# Mutating a nanobody against dinitrogenase iron-molybdenum cofactor biosynthesis protein

The target is dinitrogenase iron-molybdenum cofactor biosynthesis protein from Desulfobacterales.

Target sequence: MKIAVTATGRDITSDLDPRFGRAEYFILVDADSMKYEVVENTQNLNLPQGAGIQAGKTIVENNADVLISGNCGPKAFKVLTSAGVKVVVGPRGRVIDAVEKYKNGELTVTDAANVDGHWV

Starting nanobody: QVQLVESGGGLVQAGGSLRLSCAASGFISSSAIFHWYRQAPGKEREWVAAIVLVTGSTHYADSVKGRFTISRDNAKNTVYLQMNSLKPEDTAVYYCNVNQASPTLIPLDYWGQGTQVTVSA

Co-folded model of the target and the binder:
């Protein structure tokens, strides 16, 4: 199982980025081994719109099973859930803390987007 | 450069115990993740256990859960694997691995040379 987390940096101790579509990085963690990789999302930071849809495609193309983000807009949420990606919105703190909470069953998969598309 | 040196392998009878050590030298980030992997003859290398240094959390493959314990020495960059209730199928070369952030997008990935564990029936 691969968990993608929005991140403000390249380290698992980086803060979770509350933005999904405009997060600087995604950190992809293997939930079993805890090995991780980093995916840059900088190409989407300057899009006037559609950043959430493009970020959603990036998550799907990197074979993530779960996305953890502070926020996720309705269009991005639909891209992700239509591809079978489970979405968790609302966590704060460090990337590693969010991953460990998810593995421990302390986070709930979200039924709906928590912001409009302007946030992503 | 990071160097990893495993020790503590050997021959043991089924039901016995061994403790493996992985001594790390060089810079180890507080956010590093240490792993144990193993490779049996003719098989692919498989993941065994992990410890996340910053949180202290531990993670195990199902095949070893409840029998193996990964731990660390807080004062040193040394990681242990306590292996109890050993079975012949645990026979393998055991490798220490560390995964940590780098200045680039590609995390650094370092491996030890391995230590042989042989479990006789």
């Amino acid at each position: 199982m691969k968990i993608a987390v929005t991140a403000t940096g390249r380290d698992i101790t980086s803060d979770l980025d509350p933005r999904f579509g405009r997060a600087e990085y995604f950190i992809l963690v293997d939930a079993d081994s805890m090995k991780y990789e980093v995916v840059e999302n900088t190409q989407n930071l300057n899009l006037p719109q559609g950043a959430g849809i493009q970020a959603g495609k990036t998550i799907v193309e990197n074979n993530a099973d779960v996305l953890i983000s502070g926020n996720c807009g309705p269009k991005a949420f639909k891209v992700l859930t239509s591809a079978g990606v489970k979405v968790v919105v609302g966590p704060r703190g460090r990337v590693i803390d969010a991953v460990e909470k998810y593995k421990n069953g302390e986070l709930t998969v979200t039924d709906a987007a928590n912001v409009d598309g302007h946030w992503v | 450069q990071v160097q990893l040196v495993e020790s503590g392998g050997g021959l043991v009878q089924a039901g016995g115990s061994l403790r493996l050590s992985c001594a790390a030298s060089g810079f180890i980030s507080s956010s590093a993740i240490f792993h144990w992997y193993r490779q049996a003859p003719g098989k692919e290398r498989e993941w065994v256990a992990a410890i996340v240094l910053v949180t202290g959390s531990t993670h195990y493959a199902d095949s070893v859960k409840g029998r193996f314990t990964i731990s660390r020495d807080n004062a040193k960059n040394t990681v242990y694997l306590q292996m109890n209730s050993l079975k012949p199928e645990d026979t393998a070369v055991y490798y220490c691995n560390v995964n940590q952030a780098s200045p680039t997008l590609i995390p650094l990935d370092y491996w030890g040379q391995g230590t042989q564990v042989t479990v006789s029936a």

All structures and outcomes here are computed predictions of the binding interface, not measurements.

## Trial 1

What do V52Y and Q100N do to the nanobody, whose V52 rests against target M34 and I96 and whose Q100 grazes target Y36?

They are predicted to be very harmful, so the starting design stays. No reliable complex emerges. Tyrosine may be too bulky for valine's hydrophobic site, though either mutation could be responsible.

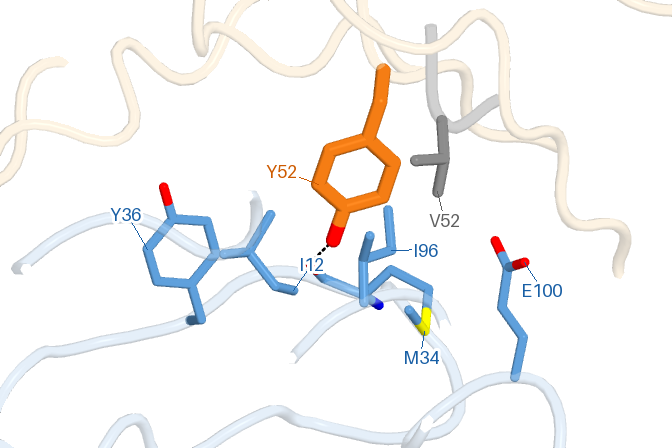
V52Y near target M34 and I96, with the old side chain gray, the new one orange and target residues blue. The close-ups each come from a single predicted structure, whose polar contacts are dashed; the description keeps to bonds found in a majority of the models.

## Trial 2

How do S31Y and P107M fare, replacing a serine that hydrogen-bonds to target D11 and a proline lying against target Y36 and E37?

This pair is predicted to be very harmful and is dropped. The nanobody cannot be placed with confidence, so loss of the short bond to D11 is only a possible cause.

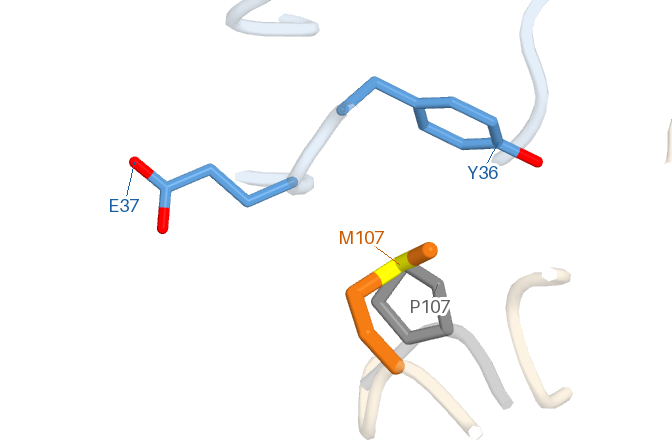
P107M beside target Y36 and E37.

## Trial 3

Binder S57 hydrogen-bonds to target E100, and binder N99 to the backbone of target Y36. What follows from S57K and N99R?

The change is predicted to be highly harmful and is discarded. The model finds no dependable arrangement, perhaps because long, charged side chains fit poorly where short polar ones bonded.

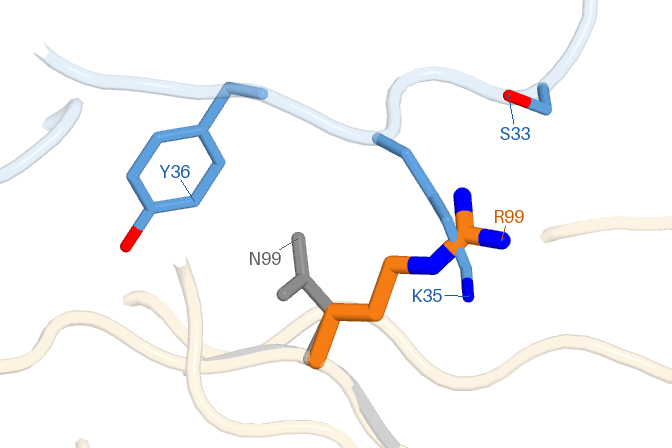
N99R laid onto the earlier design's pose, with target S33, K35 and Y36.

## Trial 4

What about S29L and L105N, where the serine skims target D11 and the leucine leans on target Y25 and E40?

Together they are predicted to be helpful, giving a new best design so far. Binder L29 remains marginal, but N105 hydrogen-bonds to target R10, pairs backbone to backbone with target V38 and touches target E40. A polar residue plausibly suits this charged patch, offsetting the loss of binder N99's bond to target Y36.

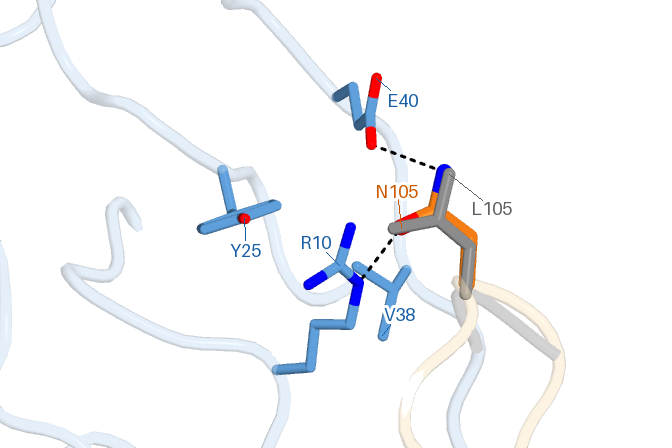
L105N among target R10, Y25, V38 and E40.

## Trial 5

Binder S31 bonds to target D11 and touches target T13, while the backbone of binder T104 bonds to target R10. What do S31T and T104D do?

They are predicted to be very harmful, and neither is kept. T31 still touches D11 and T13, and D104 hardly reaches R10. Both hydrogen bonds disappear, which may explain the decline.

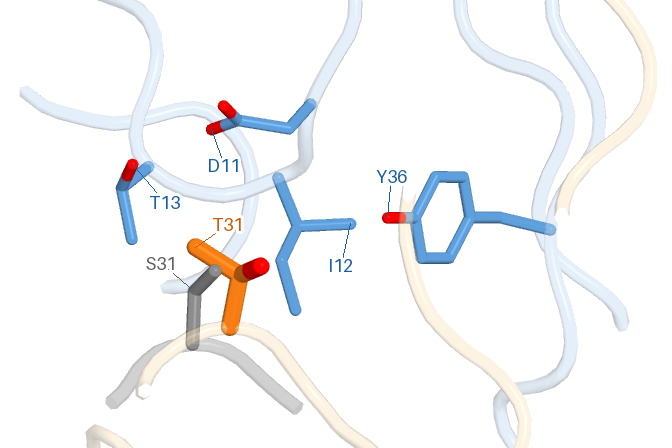
S31T with target D11, I12, T13 and Y36.

## Trial 6

What if T104D, at that same contact with target R10, comes with A50F, at an alanine just within reach of target S33?

The combination is predicted to be very harmful and is set aside. No trustworthy placement results. Phenylalanine may crowd the interface, but T104D, shared with the previous trial, is also suspect.

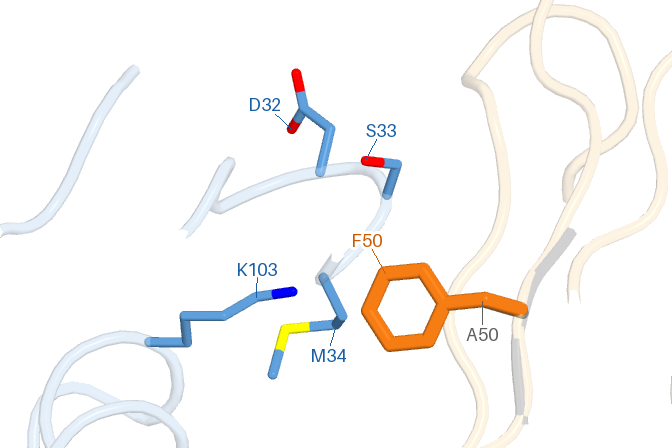
A50F laid onto the earlier design's pose, near target D32, S33, M34 and K103.

## Trial 7

How does the design respond to A50T, at the faint contact with target S33, plus P107E, at the proline against target Y36 and E37?

These mutations are predicted to be helpful, and both carry forward. Binder T50 sits against S33 and hydrogen-bonds to its backbone, E107 has no lasting contact, and N99 regains its bond to Y36. The added bonds probably outweigh the packing lost here and elsewhere.

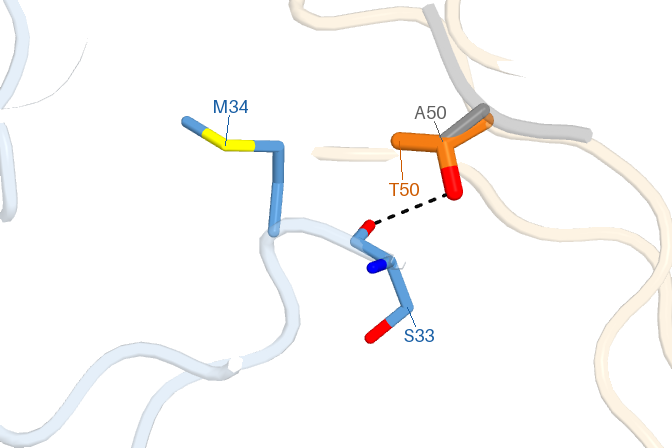
A50T beside target S33 and M34.

## Trial 8

Binder N105 now only brushes target R10, and binder L108 lies against target E37 and V38. Do N105P and L108Y matter?

They are predicted to be harmless but bring no gain, so the best design so far stands. P105 grazes R10 and Y108 grazes V38. A new hydrogen bond from binder N97 to target K35 may compensate for the looser packing.

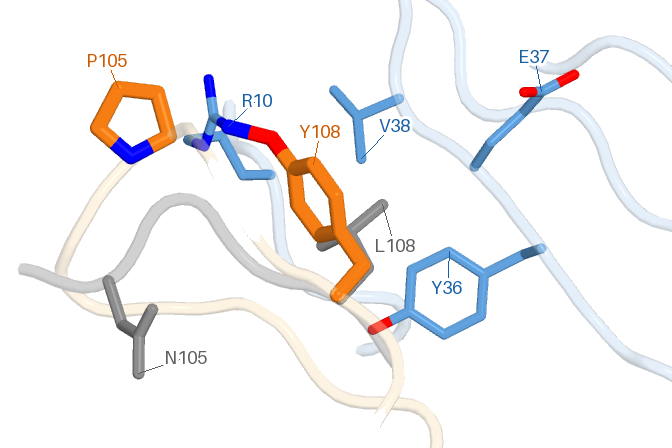
L108Y and N105P with target R10, Y36, E37 and V38.

## Trial 9

What comes of S30D and L108D, when the serine has no stable partner and the leucine meets target E37 and V38?

Predicted to be harmless, the pair leaves the design about level and is not adopted. Neither aspartate holds a contact, suggesting that these positions contribute little.

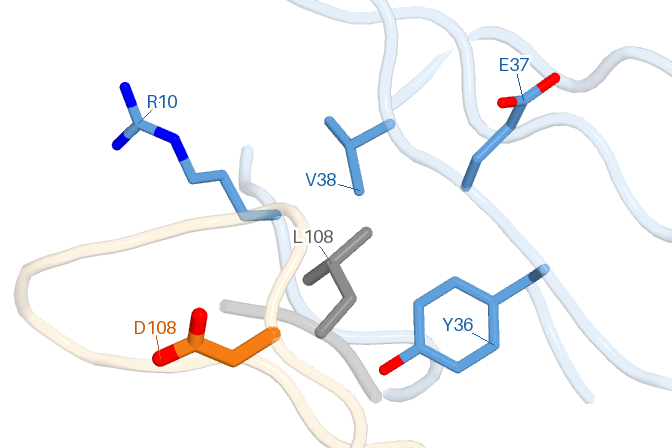
L108D near target R10, Y36, E37 and V38.

## Trial 10

Binder T55 and S57 both hydrogen-bond to target E100. What happens when T55V and S57A remove their hydroxyls?

The removal is predicted to be harmful, so both hydroxyls stay. V55 only skims target R94 and D97, and A57 scarcely meets E100. Binder H59 picks up a bond to E100, apparently too little to replace the original donors.

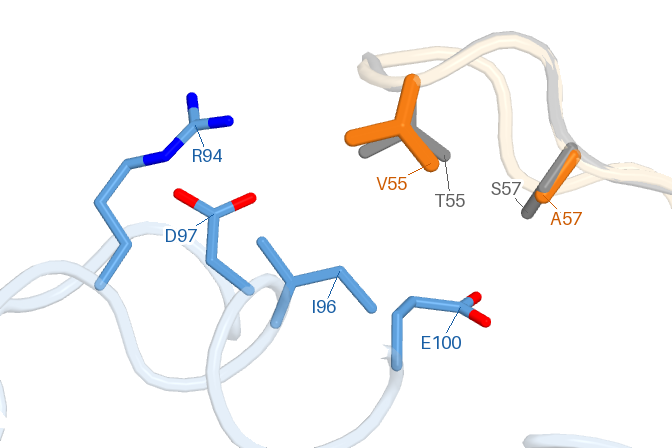
T55V and S57A with target R94, I96, D97 and E100.

## Trial 11

What is the effect of N99Q and I106K, where the asparagine bonds to target Y36's backbone and the isoleucine lightly touches target R10?

The pair is predicted to be helpful and joins the best design so far. Binder Q99 keeps the backbone bond and rests on target K35 and Y36, while K106 forms a salt bridge with target E40. Either gain could outweigh the contacts that binder A101 and L108 give up.

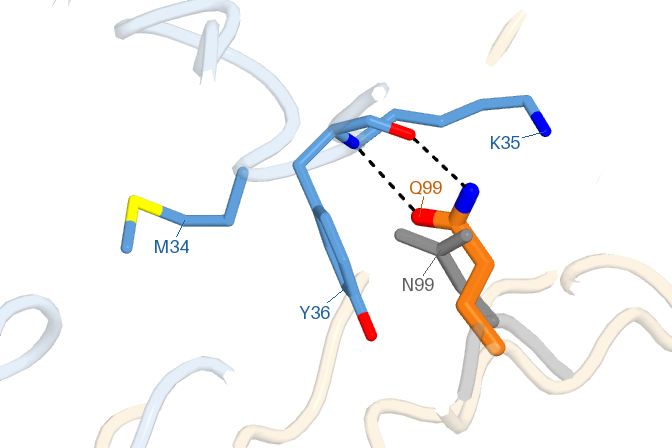
N99Q alongside target M34, K35 and Y36.

## Trial 12

Binder H35 bonds to target S33's backbone and touches target K35, while binder V54 meets target T13. How do H35Y and V54L turn out?

They are predicted to be harmful and are left behind. L54 still meets T13, but Y35 bonds to the backbone of target M34 instead. Binder Y37, V52 and T55 each lose packing, so the larger side chains may push their neighbors away from the target.

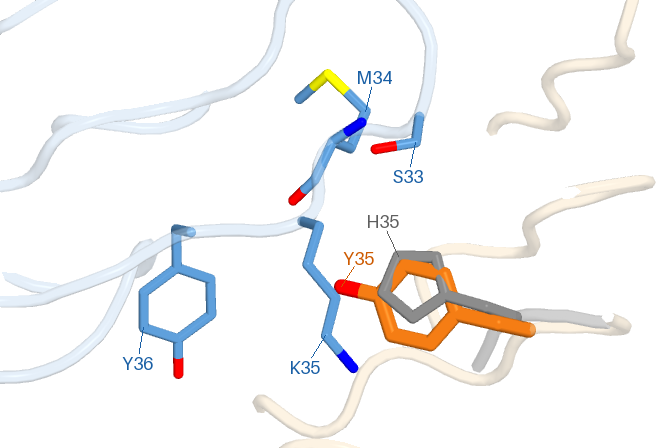
H35Y with target S33, M34, K35 and Y36.

## Trial 13

What do T55E and N97Y bring, given that the threonine contacts target I96 and E100 and the asparagine only grazes target K35?

This change is predicted to be very harmful and is rejected. Binder Y97 settles against K35 and E55 gains a salt bridge with target R94, but E55 also lies near the acidic target residues D97 and E100. Repulsion and the lost hydrogen bond to E100 are likely costs.

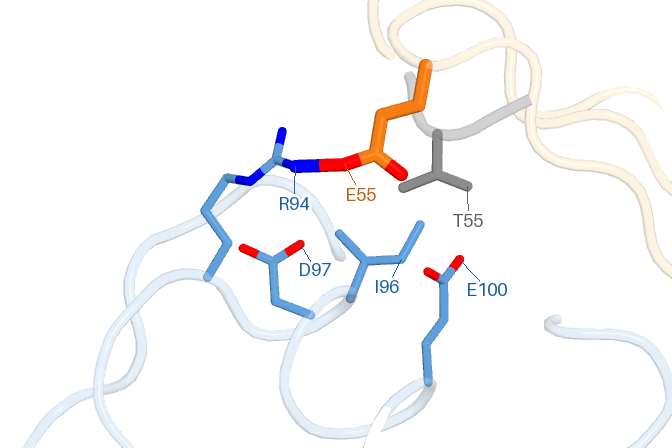
T55E among target R94, I96, D97 and E100.

## Trial 14

How do S31G and V52M affect a design in which S31 bonds to target D11 and V52 sits against target M34 and I96?

Their joint effect is predicted to be harmful, and neither stays. G31 loses the bond. M52 keeps valine's partners, but binder T55 lets go of target I96 and E100. Both the missing hydroxyl and methionine's extra length may contribute.

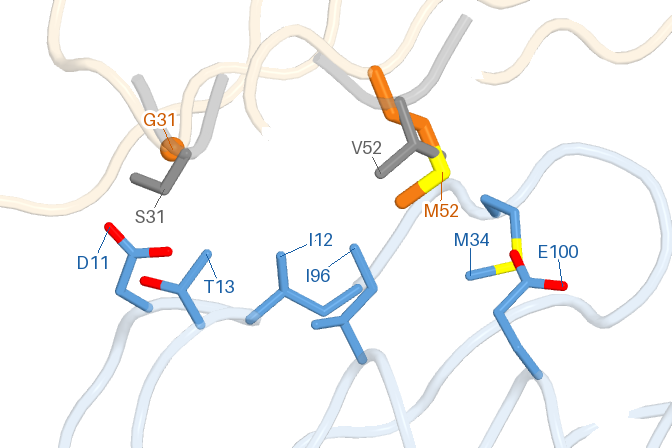
V52M and S31G near target D11, M34, I96 and E100.

## Trial 15

Binder T50 hydrogen-bonds to target S33's backbone, and binder S57 to target E100. Where do T50V and S57K lead?

The mutations are predicted to be harmful and are not retained. V50 touches target S33 and M34 without bonding, and K57 lies against E100 without a salt bridge. Binder T55 also loses its bond to E100. Packing alone seems a poor substitute for these hydrogen bonds.

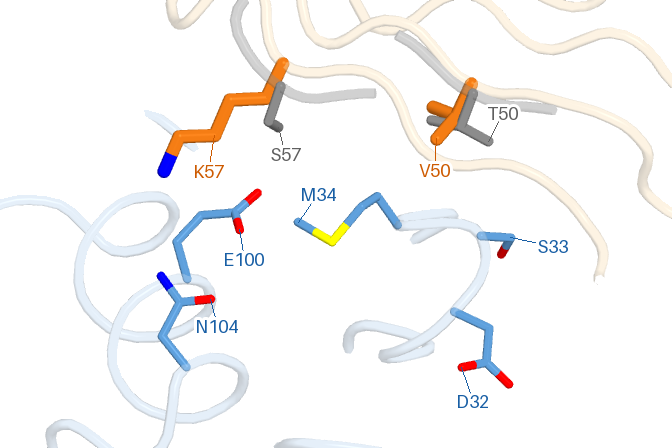
T50V and S57K with target S33, M34 and E100.

## Trial 16

What about I33V and V54Y, where the isoleucine contacts target I12 and Y36 and the valine contacts target T13?

They are predicted to be harmless, with no advantage, so the best design so far is unchanged. V33 keeps only I12, while Y54 adds contact with target I96 and a hydrogen bond to target R94. The gains and losses may cancel.

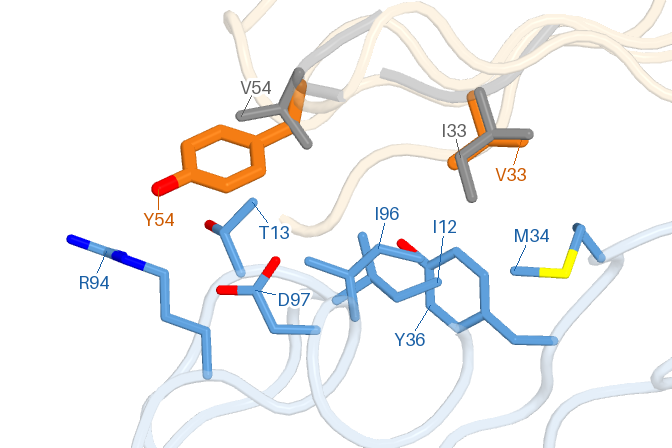
V54Y and I33V with target I12, T13, Y36, R94 and I96.

## Which design comes out best?

The design from trial 11 does, carrying S29L, A50T, N99Q, L105N, I106K and P107E. It is predicted to be far better than the start, with a confidently modelled interface.

Final nanobody: QVQLVESGGGLVQAGGSLRLSCAASGFILSSAIFHWYRQAPGKEREWVATIVLVTGSTHYADSVKGRFTISRDNAKNTVYLQMNSLKPEDTAVYYCNVQQASPTNKELDYWGQGTQVTVSA

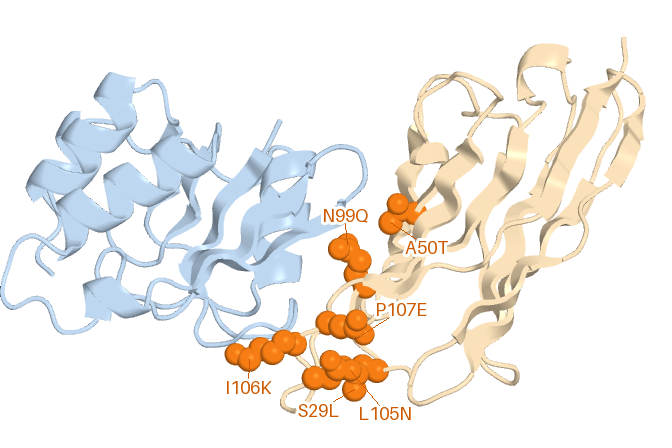
The whole final complex, with the target pale blue, the binder pale orange and side chains that differ from the start as orange spheres.

## What does this target want from a binder?

The predictions favor small hydroxyl side chains at binder positions 31, 50, 55 and 57: S31 bonds to target D11, T50 to the backbone of target S33, and T55 and S57 to target E100. Binder H35 and Q99 add bonds to the target's backbone, while compact, hydrophobic V52 covers target M34 and I96. Charges are matched where binder K106 meets target E40 and binder D109 meets target K35. Binder positions 30 and 108 appear tolerant.

The predictions disfavor extra bulk at binder positions 35 and 52, an aromatic ring at 50, acid at 55 or 104, and lysine at 57. Because the mutations come in pairs, each of these preferences remains an inference.